The target is bacterial translation initiation factor IF-1.

Target sequence: MSKEDSIEVTGTVVEKFPSGLFSVQLDQERTVLAHLAGKLRRNRIRVLAGDRVTIEMSPYDLTKGRITYRHK

Starting nanobody, numbered sequentially along the chain: QVQLVESGGGLVQPGGSLRLSCAASGFTFSNPDDNWVRQPPGKGLEWVSGISGPGGKITYADSVEGRFTIIRDNDKKMVYLQMTSLKTEDTAVYYCARYSTISDDPSEYHEGQGTQVTVSS

Modelled complex:
């Protein structure tokens, strides 16, 4: 099955924007803009500032990502 | 096939105004969440403004509130960003992005190729 190389990283949500976008800090120097995976939106998973999340990113664009999981 | 195309960027002096347009095509009608984001030179993406849902709840980043206005025209399938009182720090490539509520698929989230705004004296 053909599948893009995707990178999974863990980050901390810095800010939630109402239209489904989030600013997520990956490490001390990097933040990325991320959208919430539809699965999380459909299941009404609340993602808030301070939450730890897993982000799926394309190796071709490391400035944005997709939140796939909220850690407890 | 869905598409977002930005236009309206250009060179403008500080204090000036500019209106960006985002033409949306191929989307089935829904209650989209539309965004403007920007990438300043040498920096990452920065959220600017959003309009969400059929009721059109509008939000702005603190840095642009009072100066920028997001407008959505569903009949024309357009999203606009009216920018006034422009500052040199507003220089960036501006992207419109849409997150549709249709399905749980990464392809639901779309963005355009961007339009350059340069604010310089």
């Amino acid at each position: 099955m053909s599948k893009e190389d995707s990178i999974e990283v863990t980050g901390t949500v810095v800010e939630k924007f109402p239209s489904g976008l989030f600013s997520v800090q990956l490490d001390q120097e990097r933040t990325v803009l991320a959208h919430l995976a539809g699965k999380l939106r459909r299941n009404r998973i609340r993602v808030l500032a301070g939450d730890r999340v897993t982000i799926e990113m394309s190796p071709y664009d490391l400035t944005k990502g997709r939140i796939t999981y909220r850690h407890k | 096939q869905v598409q977002l195309v930005e236009s309206g960027g250009g060179l403008v002096q500080p204090g000036g105004s500019l209106r960006l347009s985002c033409a949306a095509s191929g989307f089935t009608f829904s209650n989209p969440d539309d965004n403007w984001v920007r990438q300043p030179p040498g920096k990452g993406l920065e959220w600017v403004s959003g309009i969400s849902g059929p009721g059109g709840k509008i939000t702005y980043a603190d840095s642009v509130e009072g100066r920028f206005t997001i407008i959505r025209d569903n009949d024309k399938k357009m999203v606009y960003l009216q920018m006034t009182s422009l500052k040199t720090e507003d220089t960036a490539v501006y992207y419109c992005a849409r997150y549709s509520t249709i399905s749980d698929d990464p392809s639901e989230y779309h963005e355009g190729q961007g339009t350059q705004v340069t604010v310089s004296s």

Every structure and every statement about binding here comes from computation, not from experiment.

The first design swaps Asp34 to Ile in the binder's first complementarity-determining region (CDR1), and predicted affinity falls sharply. Asp34 only grazes the target's Ser19, yet with isoleucine the binder cannot be placed reliably on the target. So faint a contact does not explain the loss, and the starting sequence remains the parent, the design that receives the next swap.

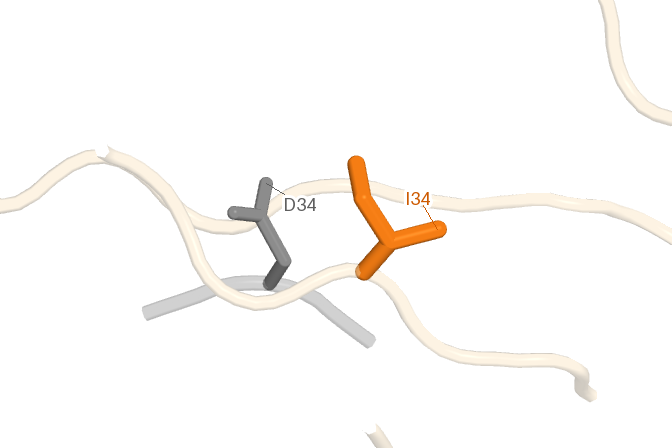
Asp34 to Ile, with the old side chain gray and the new one orange; target residues, blue in close-ups, are too distant to appear here. Only one of the repeated predictions is pictured each time, with dashes for its possible hydrogen bonds; a bond that most other predictions lack is treated as absent in the text.

Swapping Pro54 to Asp in CDR2 and Pro106 to Gly in CDR3 gives a design predicted to bind much more tightly. Position 54 makes no lasting contact in either form, and position 106 still only brushes the target's Arg66. Elsewhere, the binder's Asn35 gains a hydrogen bond to the backbone of target Ser19, and its Tyr99 and Glu108 settle against target Gly20 and Ala37, although its Ser52 eases off Ser19. Removing rigid prolines may let the loops seat better, but neither swap can be credited alone. Both are carried forward.

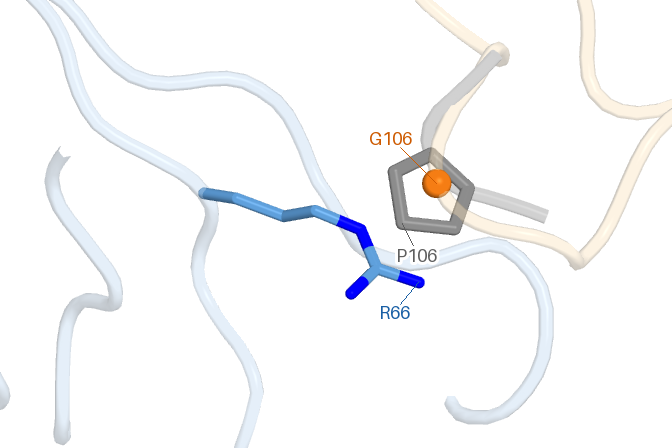
Pro106 to Gly, beside the target's Arg66.

With Ser52 to Trp in CDR2, the design underperforms the parent in silico by a wide margin. The indole rests on target Pro18 and Ser19, which serine hardly reaches, but binder Asn35 loses its hydrogen bond to the Ser19 backbone. The added bulk plausibly disturbs the fit around this target loop.

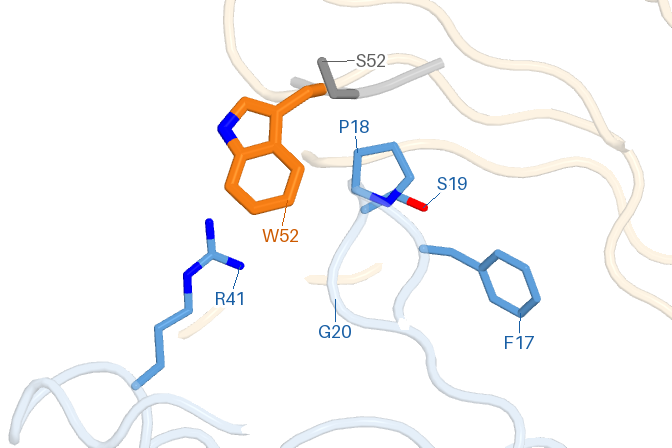
Ser52 to Trp, with the target's Phe17, Pro18, Ser19, Gly20 and Arg41.

Shortening the binder's Asn35 to Ser, at the end of CDR1, makes predicted affinity fall steeply. Asparagine hydrogen-bonds to both the side chain and the backbone of target Ser19 and lies against Leu21. Serine keeps only the side-chain bond, apparently lacking the reach for the rest, and a new bond from binder Trp47 to Ser19 does not compensate.

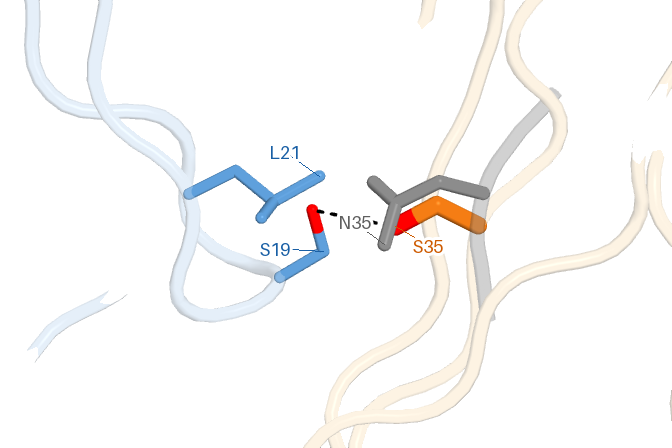
Asn35 to Ser, next to the target's Ser19 and Leu21.

The CDR3 swap Ser107 to Asp is predicted to bind more tightly, and this design becomes the parent. Neither residue holds a contact with the target, so the effect seems indirect. The binder's Asp105 takes over from Asp104 a salt bridge to target Arg42, and also meets Lys39 and hydrogen-bonds to its backbone. Extra negative charge may suit a loop facing this basic helix.

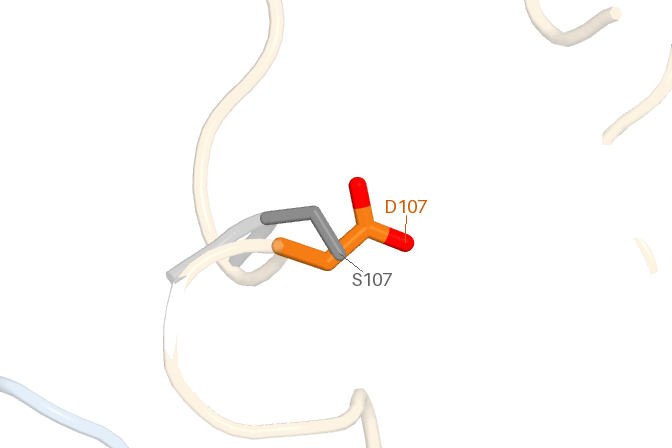
Ser107 to Asp, with no target residue near enough to be drawn.

Predicted affinity falls a long way when Thr101, also in CDR3, is swapped to Ile. Both side chains lean on target Arg41, but the surrounding contacts shift. Binder Asp107 engages target His35, Ala37 and Gly38, while binder Glu108 and Asp105 give up their hydrogen bonds to the target backbone. Threonine's smaller size or its hydroxyl may support the more favorable loop arrangement.

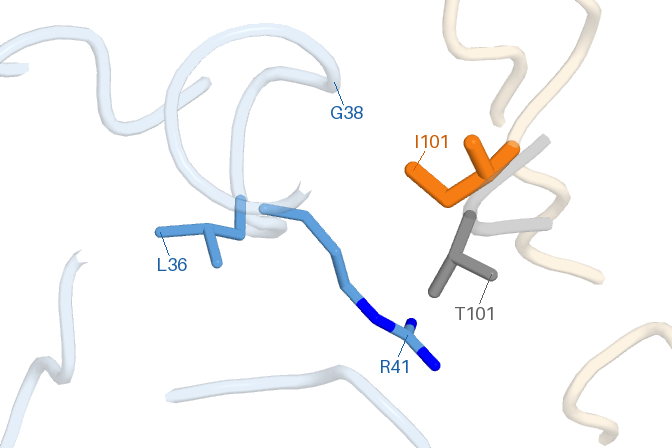
Thr101 to Ile, with the target's Leu36, Gly38 and Arg41.

A design swapping the binder's Asn35 to Met is predicted to bind far more weakly. Methionine still touches target Ser19 and Leu21 but forms neither of the amide's hydrogen bonds. Read alongside the serine variant, this suggests that the position needs both reach and polarity, which asparagine combines.

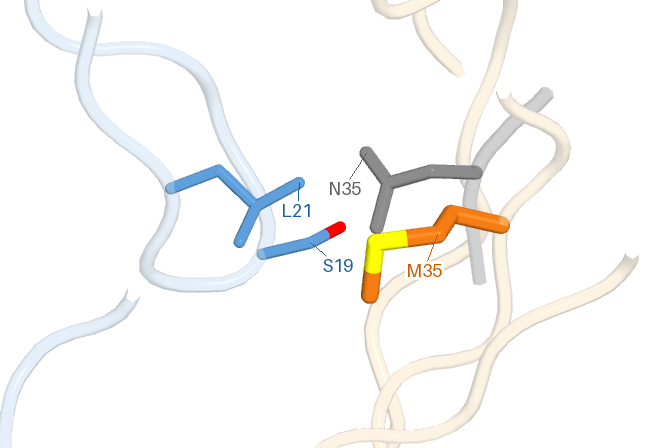
Asn35 to Met, beside the target's Ser19 and Leu21.

The paired CDR3 swaps Gly106 to Gln and Glu108 to Gln strongly underperform in silico. Glu108 lies against target Ala37 and Gly38, hydrogen-bonds to the Gly38 backbone and forms a salt bridge with Arg66. Neutral Gln108 merely skims Ala37 and Gly38, and Gln106 finds no stable partner. Losing the carboxylate is a likely cause, though losing the flexible glycine may also matter.

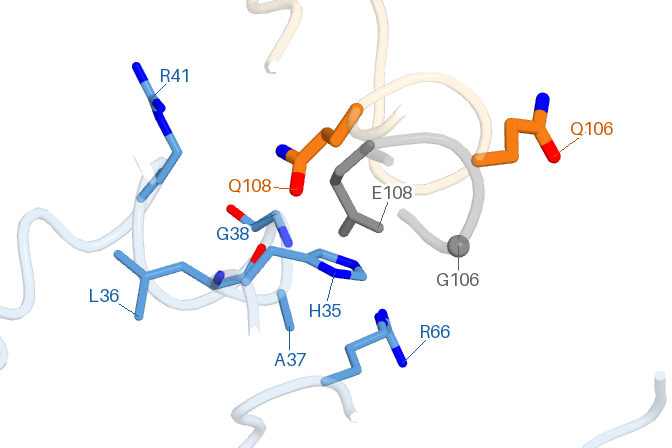
Gly106 to Gln and Glu108 to Gln, with target residues including His35, Ala37, Gly38 and Arg66.

When Tyr99, near the start of CDR3, is swapped to Met, predicted affinity falls. Tyrosine contacts target Gly20, His35 and Leu36 and hydrogen-bonds to the Leu36 backbone, whereas methionine retains only His35. Binder Asp105 also loses its hold on target Lys39 and Arg42. A slender, flexible chain seems to fill this site less well than the ring.

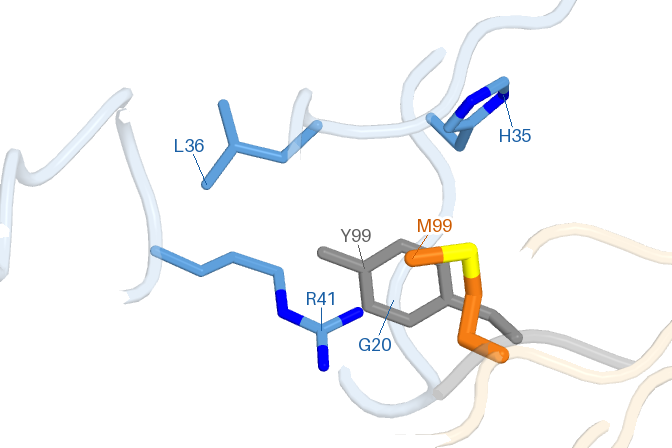
Tyr99 to Met, among the target's Gly20, His35, Leu36 and Arg41.

Swapping Ser103 to Thr in CDR3 leaves predicted affinity essentially unchanged. Either residue makes only glancing contact with target Arg42, so the extra methyl group appears to have little to act on. The parent keeps serine.

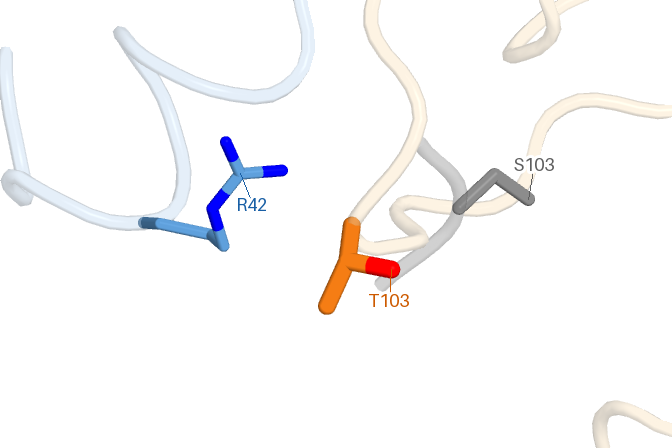
Ser103 to Thr near the target's Arg42, with the old binder superimposed on the new pose.

With the binder's Tyr99 swapped to Arg, the design is predicted to bind much more weakly. Arginine keeps contact with target Gly20 but leaves His35 and Leu36, and it brings a positive charge close to target Arg41. Repulsion probably contributes, and binder Glu108 also loses its packing on target Ala37 and Gly38 and its salt bridge to Arg66.

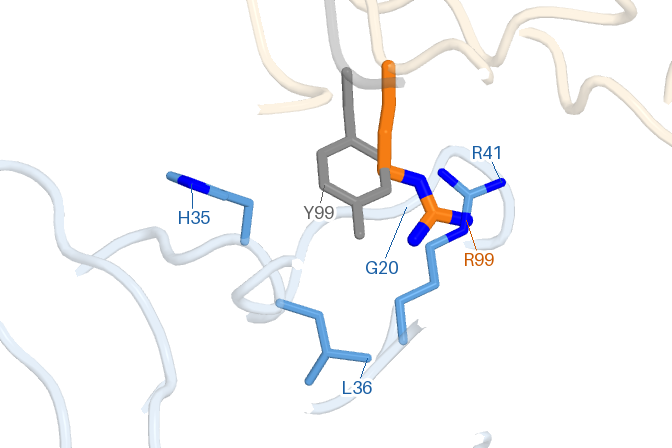
Tyr99 to Arg, with the target's Gly20, His35, Leu36 and Arg41.

A design combining Tyr99 to Thr, Thr101 to Asp and Asp105 to Trp in CDR3 underperforms the parent in silico. Thr99 sits only loosely in tyrosine's site, and Asp101 scarcely reaches target Arg41 despite its complementary charge. Trp105 exchanges the contacts with target Lys39 and Arg42 for packing against Lys3, Glu56 and Arg66. That new surface seems not to repay the losses, though the three effects cannot be separated.

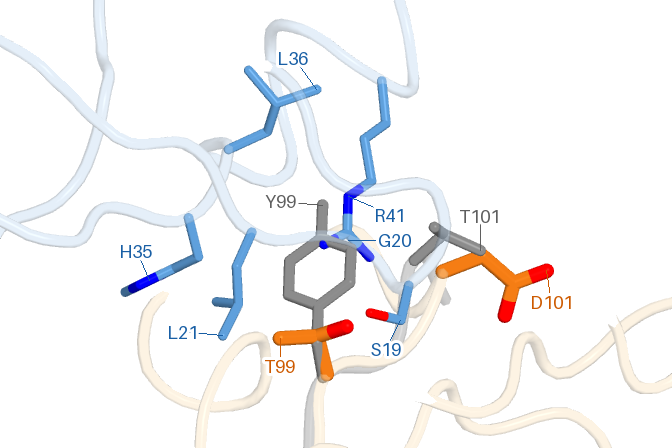
Tyr99 to Thr and Thr101 to Asp, with target residues including Gly20, Leu21, His35 and Arg41.

Swapping Glu108 to Asp and Tyr109 to Gln, late in CDR3, makes predicted affinity fall drastically. In the parent, Glu108 links target Gly38 and Arg66, while Tyr109 covers target Leu21, His35 and Lys64. The variant yields no dependable pose, so its contacts cannot be read. A shorter acid and a missing aromatic ring could each undermine this stretch of the interface.

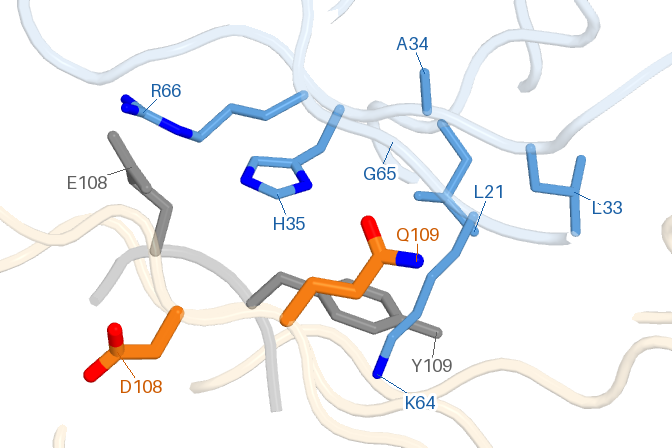
Glu108 to Asp and Tyr109 to Gln, with target residues including Leu21, His35, Lys64 and Arg66.

Together, the CDR3 swaps Tyr99 to Ile, Ile102 to Leu and Asp105 to Lys outperform the parent in silico, and all are carried forward. Ile99 gives up the hydrogen bond to target Leu36 but fits against Gly20, Leu21 and His35. Where Ile102 has no persistent contact, Leu102 rests on target Arg41 and Arg42 and makes a backbone hydrogen bond to Arg42. Lys105 only grazes target Arg66, and binder Asp104 takes over the bond to the backbone of target Lys39. Better nonpolar packing may explain the gain, but no swap is tested alone.

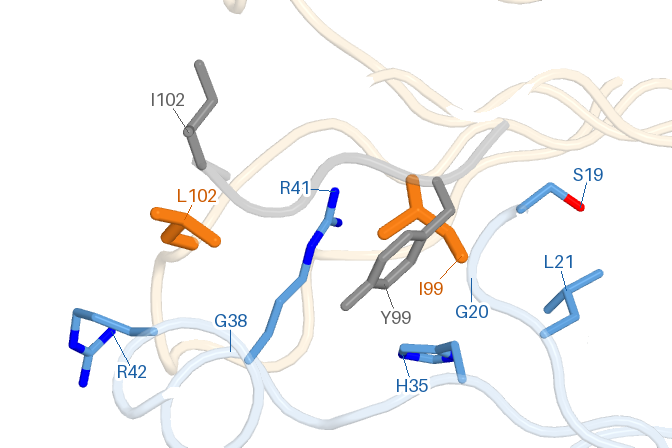
Tyr99 to Ile and Ile102 to Leu, with target residues including Gly20, Leu21, His35, Arg41 and Arg42.

The CDR1 swap Asp33 to Gly is predicted to bind more weakly than this new parent. Aspartate lies against target Ser19 and forms a salt bridge with Arg41, while glycine keeps only a trace of the Ser19 contact. The missing charge pair probably matters, and the binder also loses the contact of its Leu45 with target Leu33 and the hydrogen bond from its Asp104 to target Lys39.

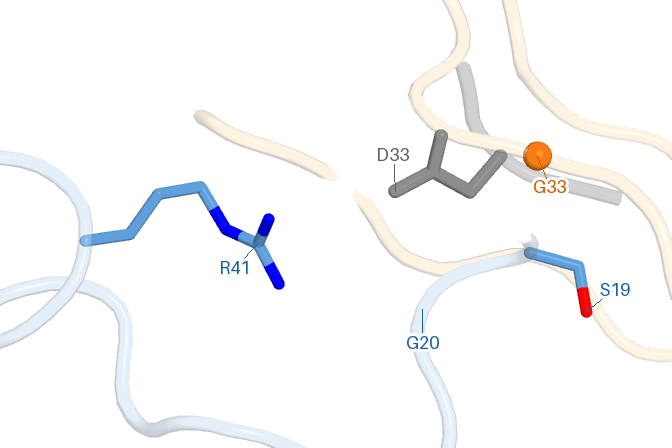
Asp33 to Gly, beside the target's Ser19, Gly20 and Arg41.

Predicted affinity falls when the binder's Asp54 returns to Pro and its Gly106 is swapped to Asn. Neither new residue engages the target steadily, so direct contacts explain little. Binder Ser52 regains target Ser19, but binder Asp104 loses its bond to the target's Lys39 backbone and binder Glu108 its packing on target Arg66. As before, these positions may act through loop shape.

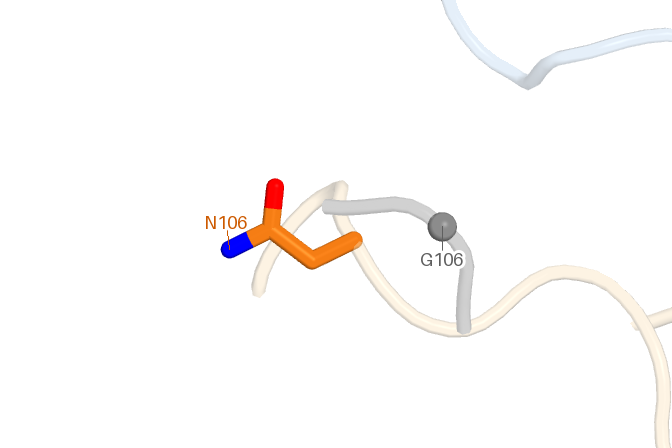
Gly106 to Asn, with the old binder superimposed on the new pose and no target residue near enough to be drawn.

The best design of the series therefore carries Pro54 to Asp, Tyr99 to Ile, Ile102 to Leu, Asp105 to Lys, Pro106 to Gly and Ser107 to Asp. Its interface is modelled with confidence, and it is predicted to bind far more tightly than the start.

Final sequence: QVQLVESGGGLVQPGGSLRLSCAASGFTFSNPDDNWVRQPPGKGLEWVSGISGDGGKITYADSVEGRFTIIRDNDKKMVYLQMTSLKTEDTAVYYCARISTLSDKGDEYHEGQGTQVTVSS

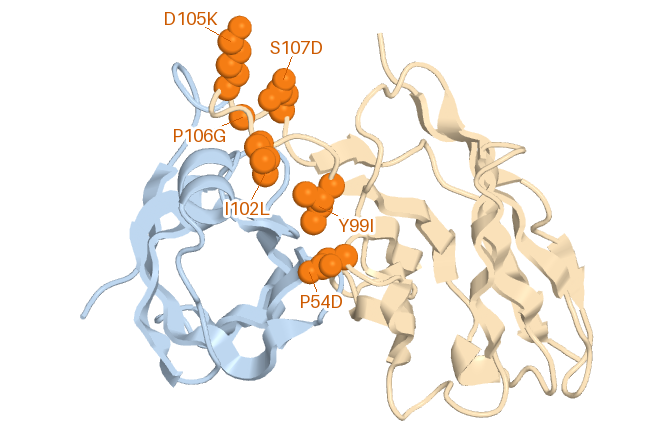
The whole final complex, with the target pale blue, the binder pale orange and the side chains that differ from the start as orange spheres.

The predictions favor a binder that meets this target's basic residues with acids: Asp33 for target Arg41, Asp104 and Glu108 for target Arg66, and Glu111 for target Lys64. They also favor an amide at binder position 35 to hydrogen-bond with target Ser19. Nonpolar and aromatic side chains carry much of the rest, with the binder's Val37, Leu45, Trp47, Ile99 and Tyr109 covering the target's strand residues Phe17, Leu21, Leu33 and His35, and its Leu102 lying against the helix. In support, the preferred binder loops keep Thr101 and Asp107, along with Asp54 and Gly106 as a pair.

The predictions disfavor a bulky ring at binder position 52, isoleucine at 34 or 101, and a positive charge at 99 beside target Arg41. They also go against designs that strip the acid from position 33, replace the amide at 35, or give up Glu108, although that residue is only ever swapped in combination.